Reshaping a nanobody against a lupin X8 domain

The surface this nanobody covers is a stretch of helix and neighbouring loops, where oily side chains lie among acidic ones. It belongs to an X8 domain-containing protein from Lupinus angustifolius. Every structure and binding effect here is computed, and nothing has been measured.

Target sequence: MGSCNSSSWCIAKYLANDTELKNNILYVCDFLDDCKLIQPGGSCFIPDTLINHASVVMNEYYAKKGRNTWNCYFSGSGLITQSDPSYGSCKYA

Starting nanobody: DVQLQESGGGSVQAGGSLTLSCTASGLISRVIRMGWYRQAPGKERELIATIWRAGFILYKDSVQGRFIITRDNTGDNTKSTVTLQMNRLKPEDTAVYYCNTRDRNPGVETWGQGTRVTVSS

This is the structural model for those sequences.
Amino acid sequence: MGSCNSSSWCIAKYLANDTELKNNILYVCDFLDDCKLIQPGGSCFIPDTLINHASVVMNEYYAKKGRNTWNCYFSGSGLITQSDPSYGSCKYA
Amino acid sequence: DVQLQESGGGSVQAGGSLTLSCTASGLISRVIRMGWYRQAPGKERELIATIWRAGFILYKDSVQGRFIITRDNTGDNTKSTVTLQMNRLKPEDTAVYYCNTRDRNPGVETWGQGTRVTVSS
Repeated sequence: MGSCNSSSWCIAKYLANDTELKNNILYVCDFLDDCKLIQPGGSCFIPDTLINHASVVMNEYYAKKGRNTWNCYFSGSGLITQSDPSYGSCKYA
Repeated sequence: DVQLQESGGGSVQAGGSLTLSCTASGLISRVIRMGWYRQAPGKERELIATIWRAGFILYKDSVQGRFIITRDNTGDNTKSTVTLQMNRLKPEDTAVYYCNTRDRNPGVETWGQGTRVTVSS
């Protein structure tokens, strides 16, 4: 009973600094033209932290680009995981 | 092409407020975000605030809570105006502030001529 078509996800590394996280959000949201998931009222807004918001949108990018390893590089700040990072209302693509 | 018209700015004492305005016209259907960068003498240009077409906003940490960016899309689909309300200004906010638009096409941006803001102690 599979709930998801993906076998991997991209998240921000625990030690990524705020500058890296902001740059990742800027980059991805420019690409996506829409970061509704991490806006107030979005399904992934809470918790309201840079690392949470960056992880969500980095994975959106990763999934949309085809889940290749280089799509999660983000200047060394991305981590590919085989564990679904979804939580509560926030479903990672 | 996108054309930018900037207004606002000037001199104020510390603790004061100023409002900057920037209106984009022309080929604005491809603009994905508008915002403000600033550059103090001898420093690199830095992002202060930006608002995406869908309403997502990102601020520089040191201005969060003091500066408010808003977007006005009333009535005129040929123009887009953003406003930067700058409150509780500090001398370190002194800089030239540049309006910026980012196009959907990567690497394509338009920059305003710059608006000088001076905050005296």

Numbering runs sequentially along each chain, without an antibody numbering scheme. The target's helices present Lys22, Ile25, Leu26, Cys29, Asp30 and Ile38, and its loops add Asp33, Asp34 and Gln39. Each trial makes replacements in the working design, the best nanobody so far, and is compared with it.

1. Does p.Arg102Glu help or hurt binding? It is predicted to hurt badly. Arg102, in the binder's CDR3, forms a salt bridge with target Asp30, and the glutamate variant cannot be placed reliably on the target. The likely problem is a negative charge facing another negative charge.

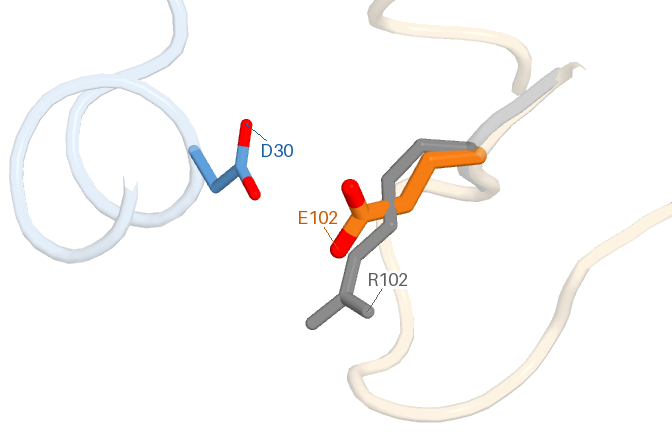
Here p.Arg102Glu is overlaid on the earlier pose near Asp30, with the old side chain gray, the new one orange and the target blue. Each close-up shows one of several predicted models, with close polar atoms joined by dashes; the discussion ignores those that don't recur across predictions.

2. What happens with p.Trp52Val? Predicted binding gets much weaker. In CDR2, Trp52 lies against target Leu26 and Cys29 and hydrogen-bonds to Asp30 and the Cys29 backbone. With valine, no dependable binding arrangement emerges, probably because it offers neither the broad ring nor a side-chain hydrogen bond donor.

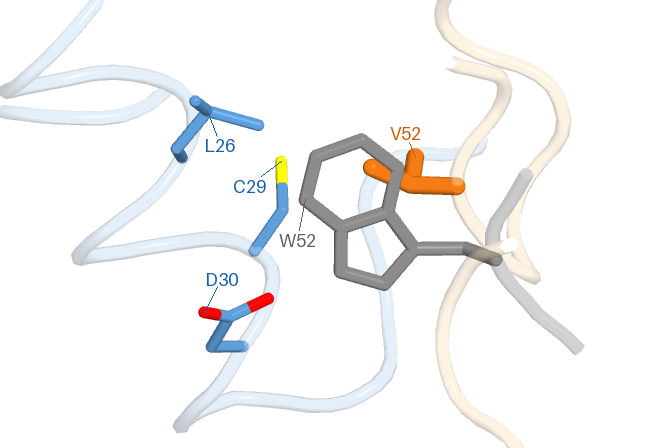
The p.Trp52Val site with target Leu26, Cys29 and Asp30.

3. What is the verdict on p.Arg53Val? Neutral, by prediction. Neither arginine nor valine keeps a lasting hold on the target from this CDR2 position, which may be why so different a side chain is tolerated. The working design keeps Arg53.

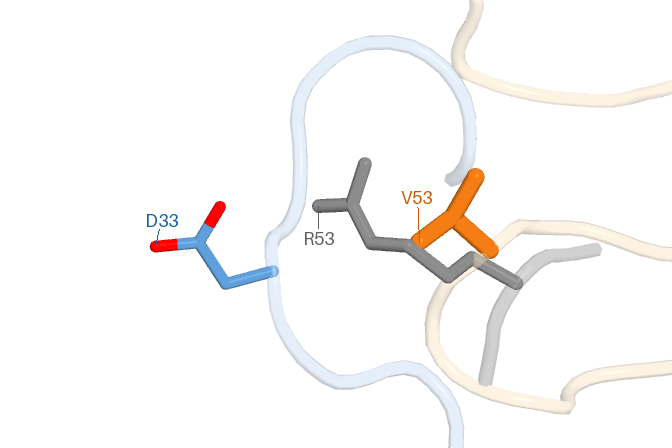
The p.Arg53Val site with target Asp33.

4. Should we expect p.Gly55Thr with p.Phe56Tyr to boost binding? Yes, a boost is predicted, and both enter the working design. In CDR2, Thr55 hydrogen-bonds to target Gln39, which glycine only grazed. Tyr56 retains phenylalanine's contacts with Ile25, Ile38 and Gln39, trades Cys29 for Cys35, and reaches target His53 with a hydrogen bond. Either replacement could be responsible.

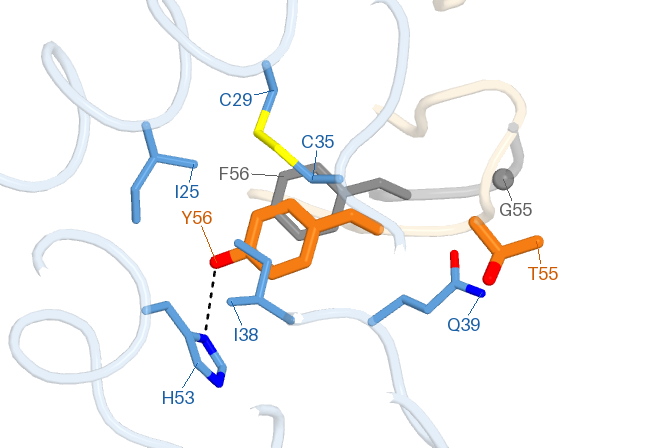
Replacements p.Gly55Thr and p.Phe56Tyr among target Ile25, Cys29, Cys35, Ile38, Gln39 and His53.

5. Is p.Arg33Ser a help or a hindrance? A severe hindrance, the prediction says. Arg33, in CDR1, rests against target Asp30 and forms a salt bridge with it. Serine is short and uncharged, so it presumably can do neither, and the modelled complex becomes uncertain.

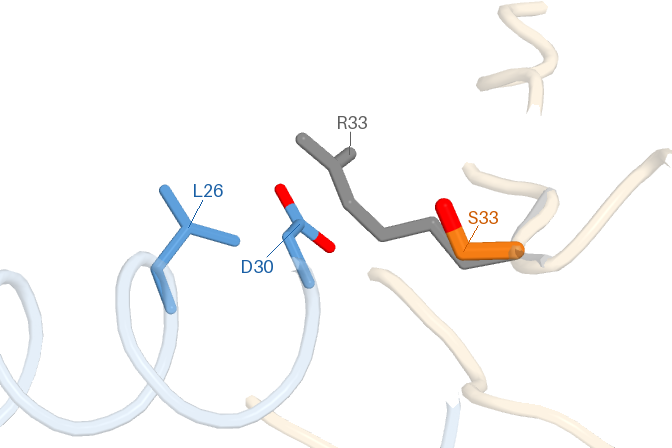
The p.Arg33Ser variant overlaid on the earlier pose, with target Leu26 and Asp30.

6. How does binding respond to p.Thr55Ile with p.Tyr59Asn? It weakens in the model. Isoleucine lacks threonine's hydroxyl, loses the hydrogen bond to target Gln39 and only brushes Gln39 and Pro40. Position 59, also in CDR2, keeps its backbone hydrogen bond to target Lys22. The decline cannot be assigned to either replacement alone.

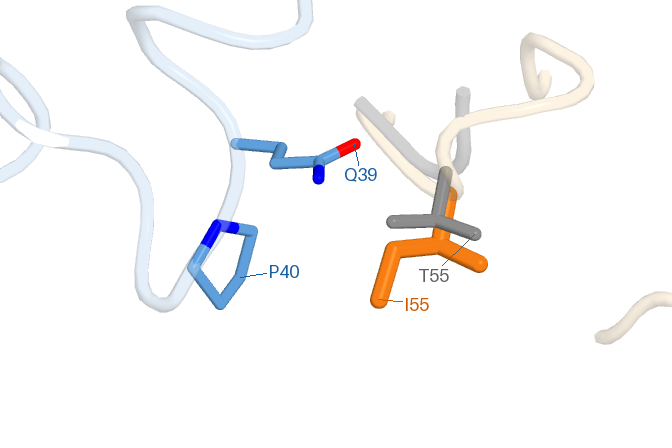
The p.Thr55Ile site with target Gln39 and Pro40.

7. Where does p.Leu58Lys come out? As strongly detrimental to predicted binding. The binder's CDR2 leucine nestles against target Ile25 and Leu26, whereas the lysine variant finds no convincing fit. Putting a charge on this oily patch, close to the positive target Lys22, is probably costly.

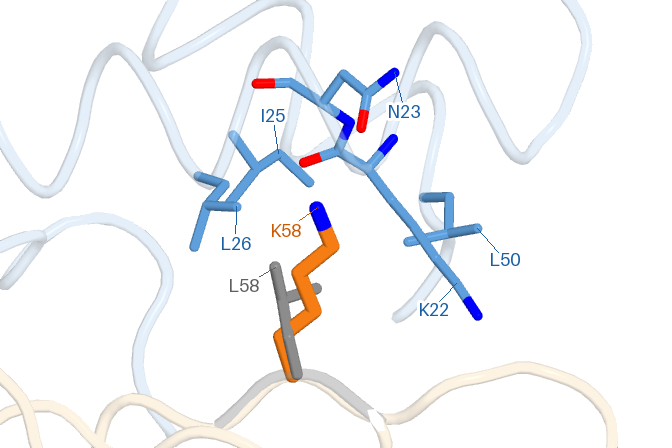
The p.Leu58Lys variant overlaid on the earlier pose, with target Lys22, Asn23, Ile25, Leu26 and Leu50.

8. Is a boost likely from p.Arg102Pro? No, expect little change, and Arg102 stays. Proline gives up the salt bridge and hardly reaches target Asp30. Binder Ala54 also loses contact with Asp34, and Tyr56 with Gln39. The bridge thus looks dispensable, which suggests that glutamate's trouble in trial 1 is repulsion.

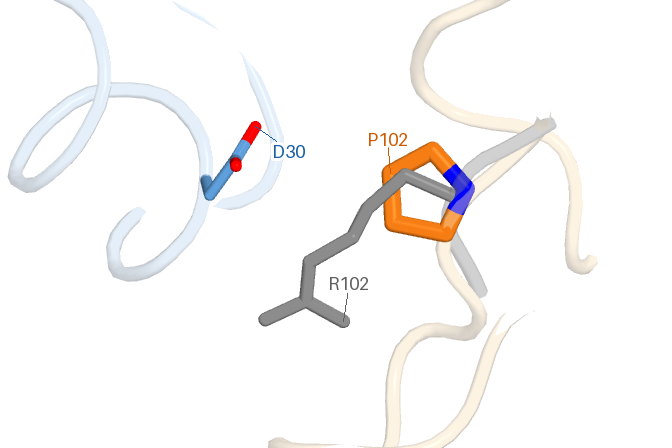
The p.Arg102Pro site with target Asp30.

9. Does p.Ala54Asn hurt or help? Neither, in the prediction, so it is not kept. Both side chains touch target Asp34 from CDR2, but a hydrogen bond to the Cys35 backbone replaces the one from alanine's backbone to Gln39. Binder Arg104 settles against Asp33, while Thr55 loses its bond to Gln39. The gains and losses may simply cancel.

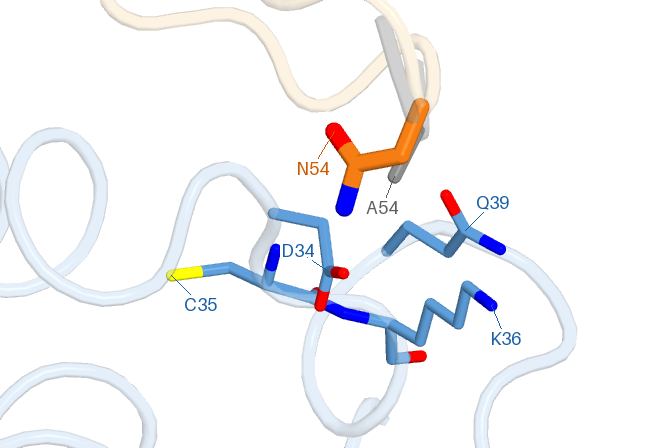
The p.Ala54Asn site with target Asp34, Cys35, Lys36 and Gln39.

10. What happens if we go with p.Thr50Ser? Predicted binding gets weaker. This CDR2 position only skims target Leu26 with either residue, so the contacts do not explain the loss. Threonine's extra methyl group might support neighbouring binder side chains.

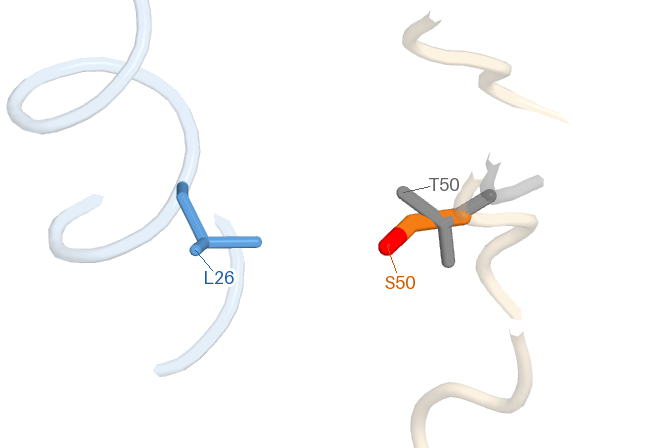
The p.Thr50Ser site with target Leu26.

11. And the verdict on p.Arg33Asn with p.Ala54Lys? Highly detrimental, as computed, with no trustworthy placement on the target. The pair removes the arginine that bridges to target Asp30 and puts a long, charged chain where alanine met Asp34. Trial 5 makes the missing arginine a suspect, but lysine may contribute too.

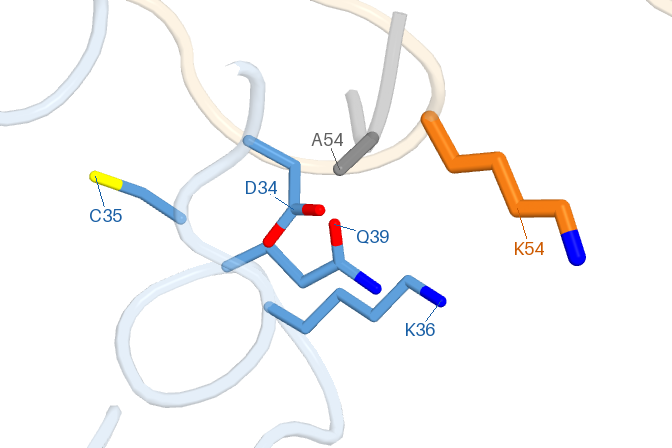
The p.Ala54Lys site overlaid on the earlier pose, with target Asp34, Cys35, Lys36 and Gln39.

12. Should we expect more from p.Ala54Gly? Yes, predicted binding rises, and Gly54 joins the working design. Glycine keeps the backbone hydrogen bond to target Gln39 but leaves Asp34. Binder Arg104 gains contact with Asp33, while Thr55 loses its bond to Gln39 and Tyr56 parts from His53. These contacts hardly explain a gain; perhaps glycine lets the loop turn more comfortably.

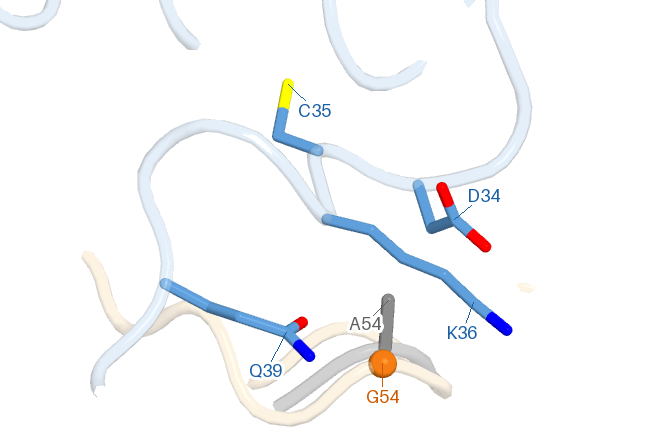
The p.Ala54Gly site with target Asp34, Cys35, Lys36 and Gln39.

13. Does p.Tyr56Trp help or harm binding? It does great harm in the model. Tryptophan still meets target Ile25, Ile38 and Gln39, and touches Cys29 instead of Cys35, while binder Ile32 loses contact with Asp33. So modest a rearrangement leaves the size of the drop unexplained, though the double ring may fit this spot poorly.

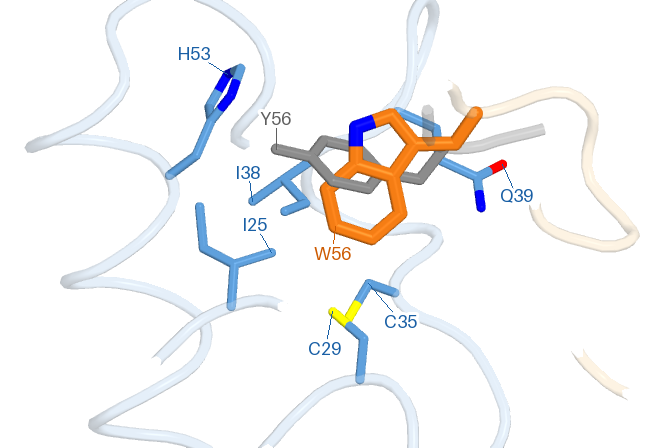
The p.Tyr56Trp site with target Ile25, Cys29, Cys35, Ile38, Gln39 and His53.

14. What becomes of binding with p.Thr55Gly? It is predicted to improve, so the working design returns to glycine here. Both residues merely graze target Gln39 and Pro40, and the differences lie nearby. Binder Tyr56 leaves Cys35 and regains its contact and hydrogen bond with His53, and Leu58 meets Ile25 again. Two consecutive glycines may let CDR2 seat these side chains better.

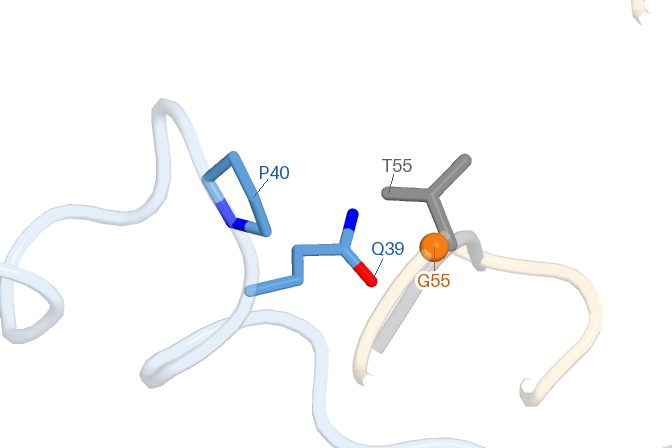
The p.Thr55Gly site with target Gln39 and Pro40.

15. How should we judge p.Arg33Ala? As very detrimental to computed binding. Arginine by now lies against target Leu26 as well as bridging to Asp30, and alanine maintains neither contact. Binder Tyr56 also loses Gln39, and framework Asp61 moves away from the like-charged target Asp18. Together with serine, this suggests position 33 needs arginine's reach and charge.

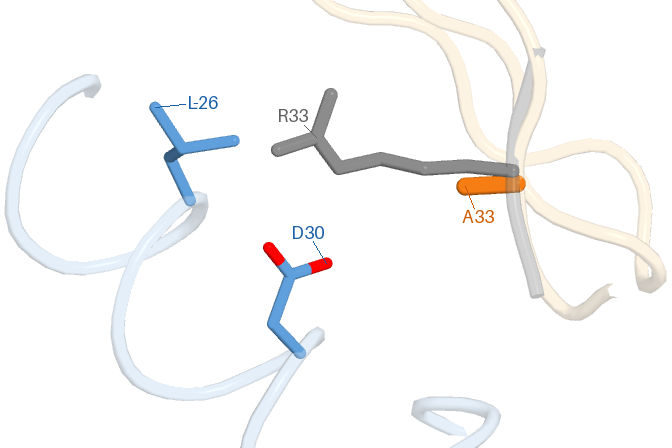
The p.Arg33Ala site with target Leu26 and Asp30.

16. Can we expect a boost from p.Tyr56Asn with p.Leu58Phe? No, expect a steep decline, with no credible modelled complex. Asparagine removes the ring that meets target Ile25, Ile38, Gln39 and His53. Phenylalanine adds bulk where leucine fits against Lys22, Ile25 and Leu26. Either could spoil the fit, and this trial cannot separate them.

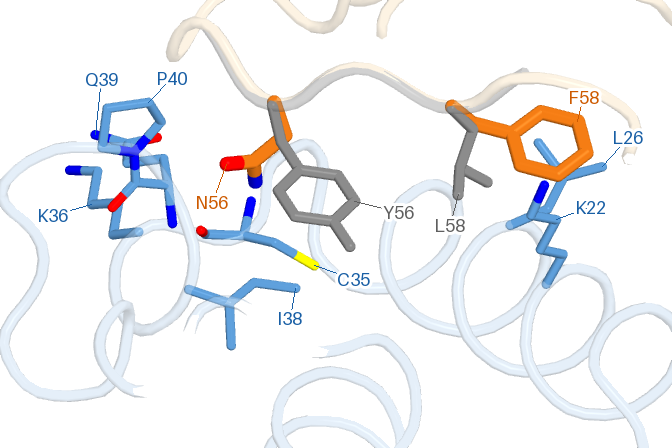
Replacements p.Tyr56Asn and p.Leu58Phe overlaid on the earlier pose, with target Lys22, Leu26, Cys35, Lys36, Ile38, Gln39 and Pro40.

17. Does p.Ile32Pro hurt or help? Neither, by prediction, so Ile32 remains. This CDR1 isoleucine leans on target Asp30 and Asp33, while proline only brushes Asp33, and binder Trp52 loses its hydrogen bond to Asp30. In possible compensation, the backbones of Gly55 and Tyr56 bond to Gln39, and Tyr56 reaches target Phe45.

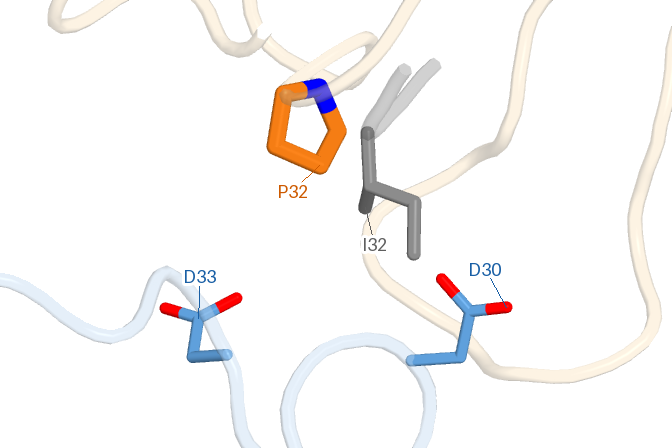
The p.Ile32Pro site with target Asp30 and Asp33.

18. What happens with p.Gly55Met? Predicted binding is roughly unchanged, and glycine stays. Where glycine skims target Gln39 and Pro40, methionine skims only Pro40. Its long, oily side chain apparently finds little to hold.

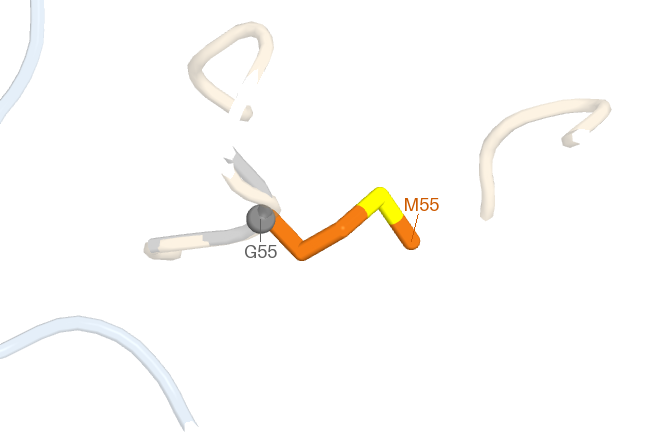
A close-up of p.Gly55Met, with no target residue near enough to be drawn.

19. What is the verdict on p.Gly55Glu? Neutral in the model, and it is not adopted. Glutamate likewise loses the faint contact with target Gln39 and just grazes Pro40. Its charge probably matters little at this edge of the interface.

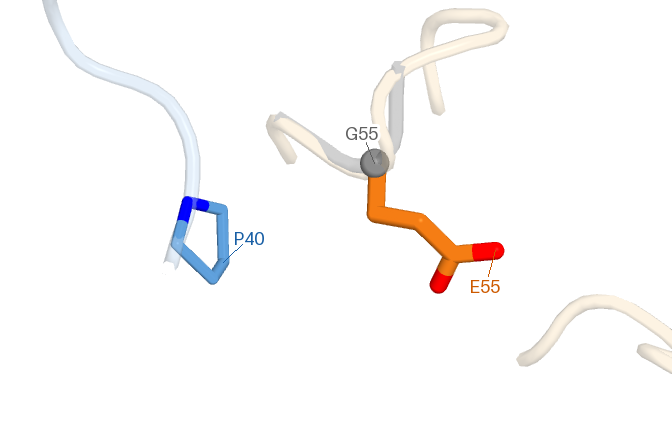
The p.Gly55Glu site with target Pro40.

The best design overall is the one from trial 14. It differs from the start only by p.Ala54Gly and p.Phe56Tyr, and it is predicted to bind far better, with a confidently modelled interface.

Final nanobody: DVQLQESGGGSVQAGGSLTLSCTASGLISRVIRMGWYRQAPGKERELIATIWRGGYILYKDSVQGRFIITRDNTGDNTKSTVTLQMNRLKPEDTAVYYCNTRDRNPGVETWGQGTRVTVSS

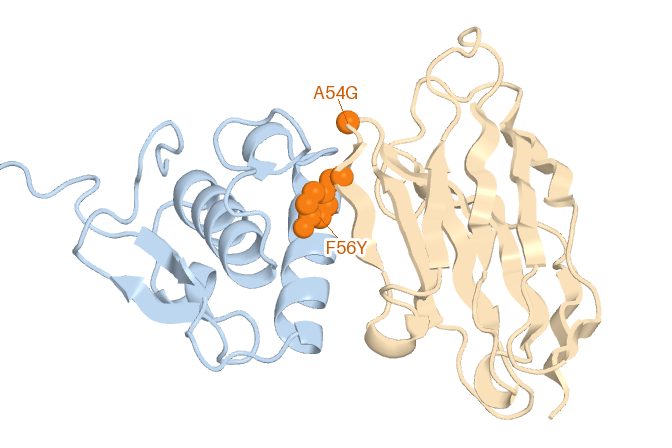
The whole final complex, with the target pale blue, the binder pale orange and side chains that differ from the start as orange spheres.

What does this target want from a binder? The predictions favor a long, positive Arg33 and a broad Trp52, both engaging target Leu26 and Asp30. They favor an oily Leu58 against Ile25 and Leu26, and a single aromatic ring at 56, where tyrosine can also hydrogen-bond to His53. Around this core, binder Arg102 and Arg104 pair with target Asp30 and Asp33, and Tyr59, Asp61 and Gln64 hold target Lys22.

Glycine is favored at binder position 54 and threonine over serine at 50. Next to Gly54, position 55 does as well with methionine or glutamate as with glycine, but less well with threonine. Positions 32, 53 and 102 each tolerate a very different uncharged residue. The predictions argue against shrinking Arg33 or Trp52, enlarging 56 to tryptophan, putting lysine at 58, or facing Asp30 with an acid at 102.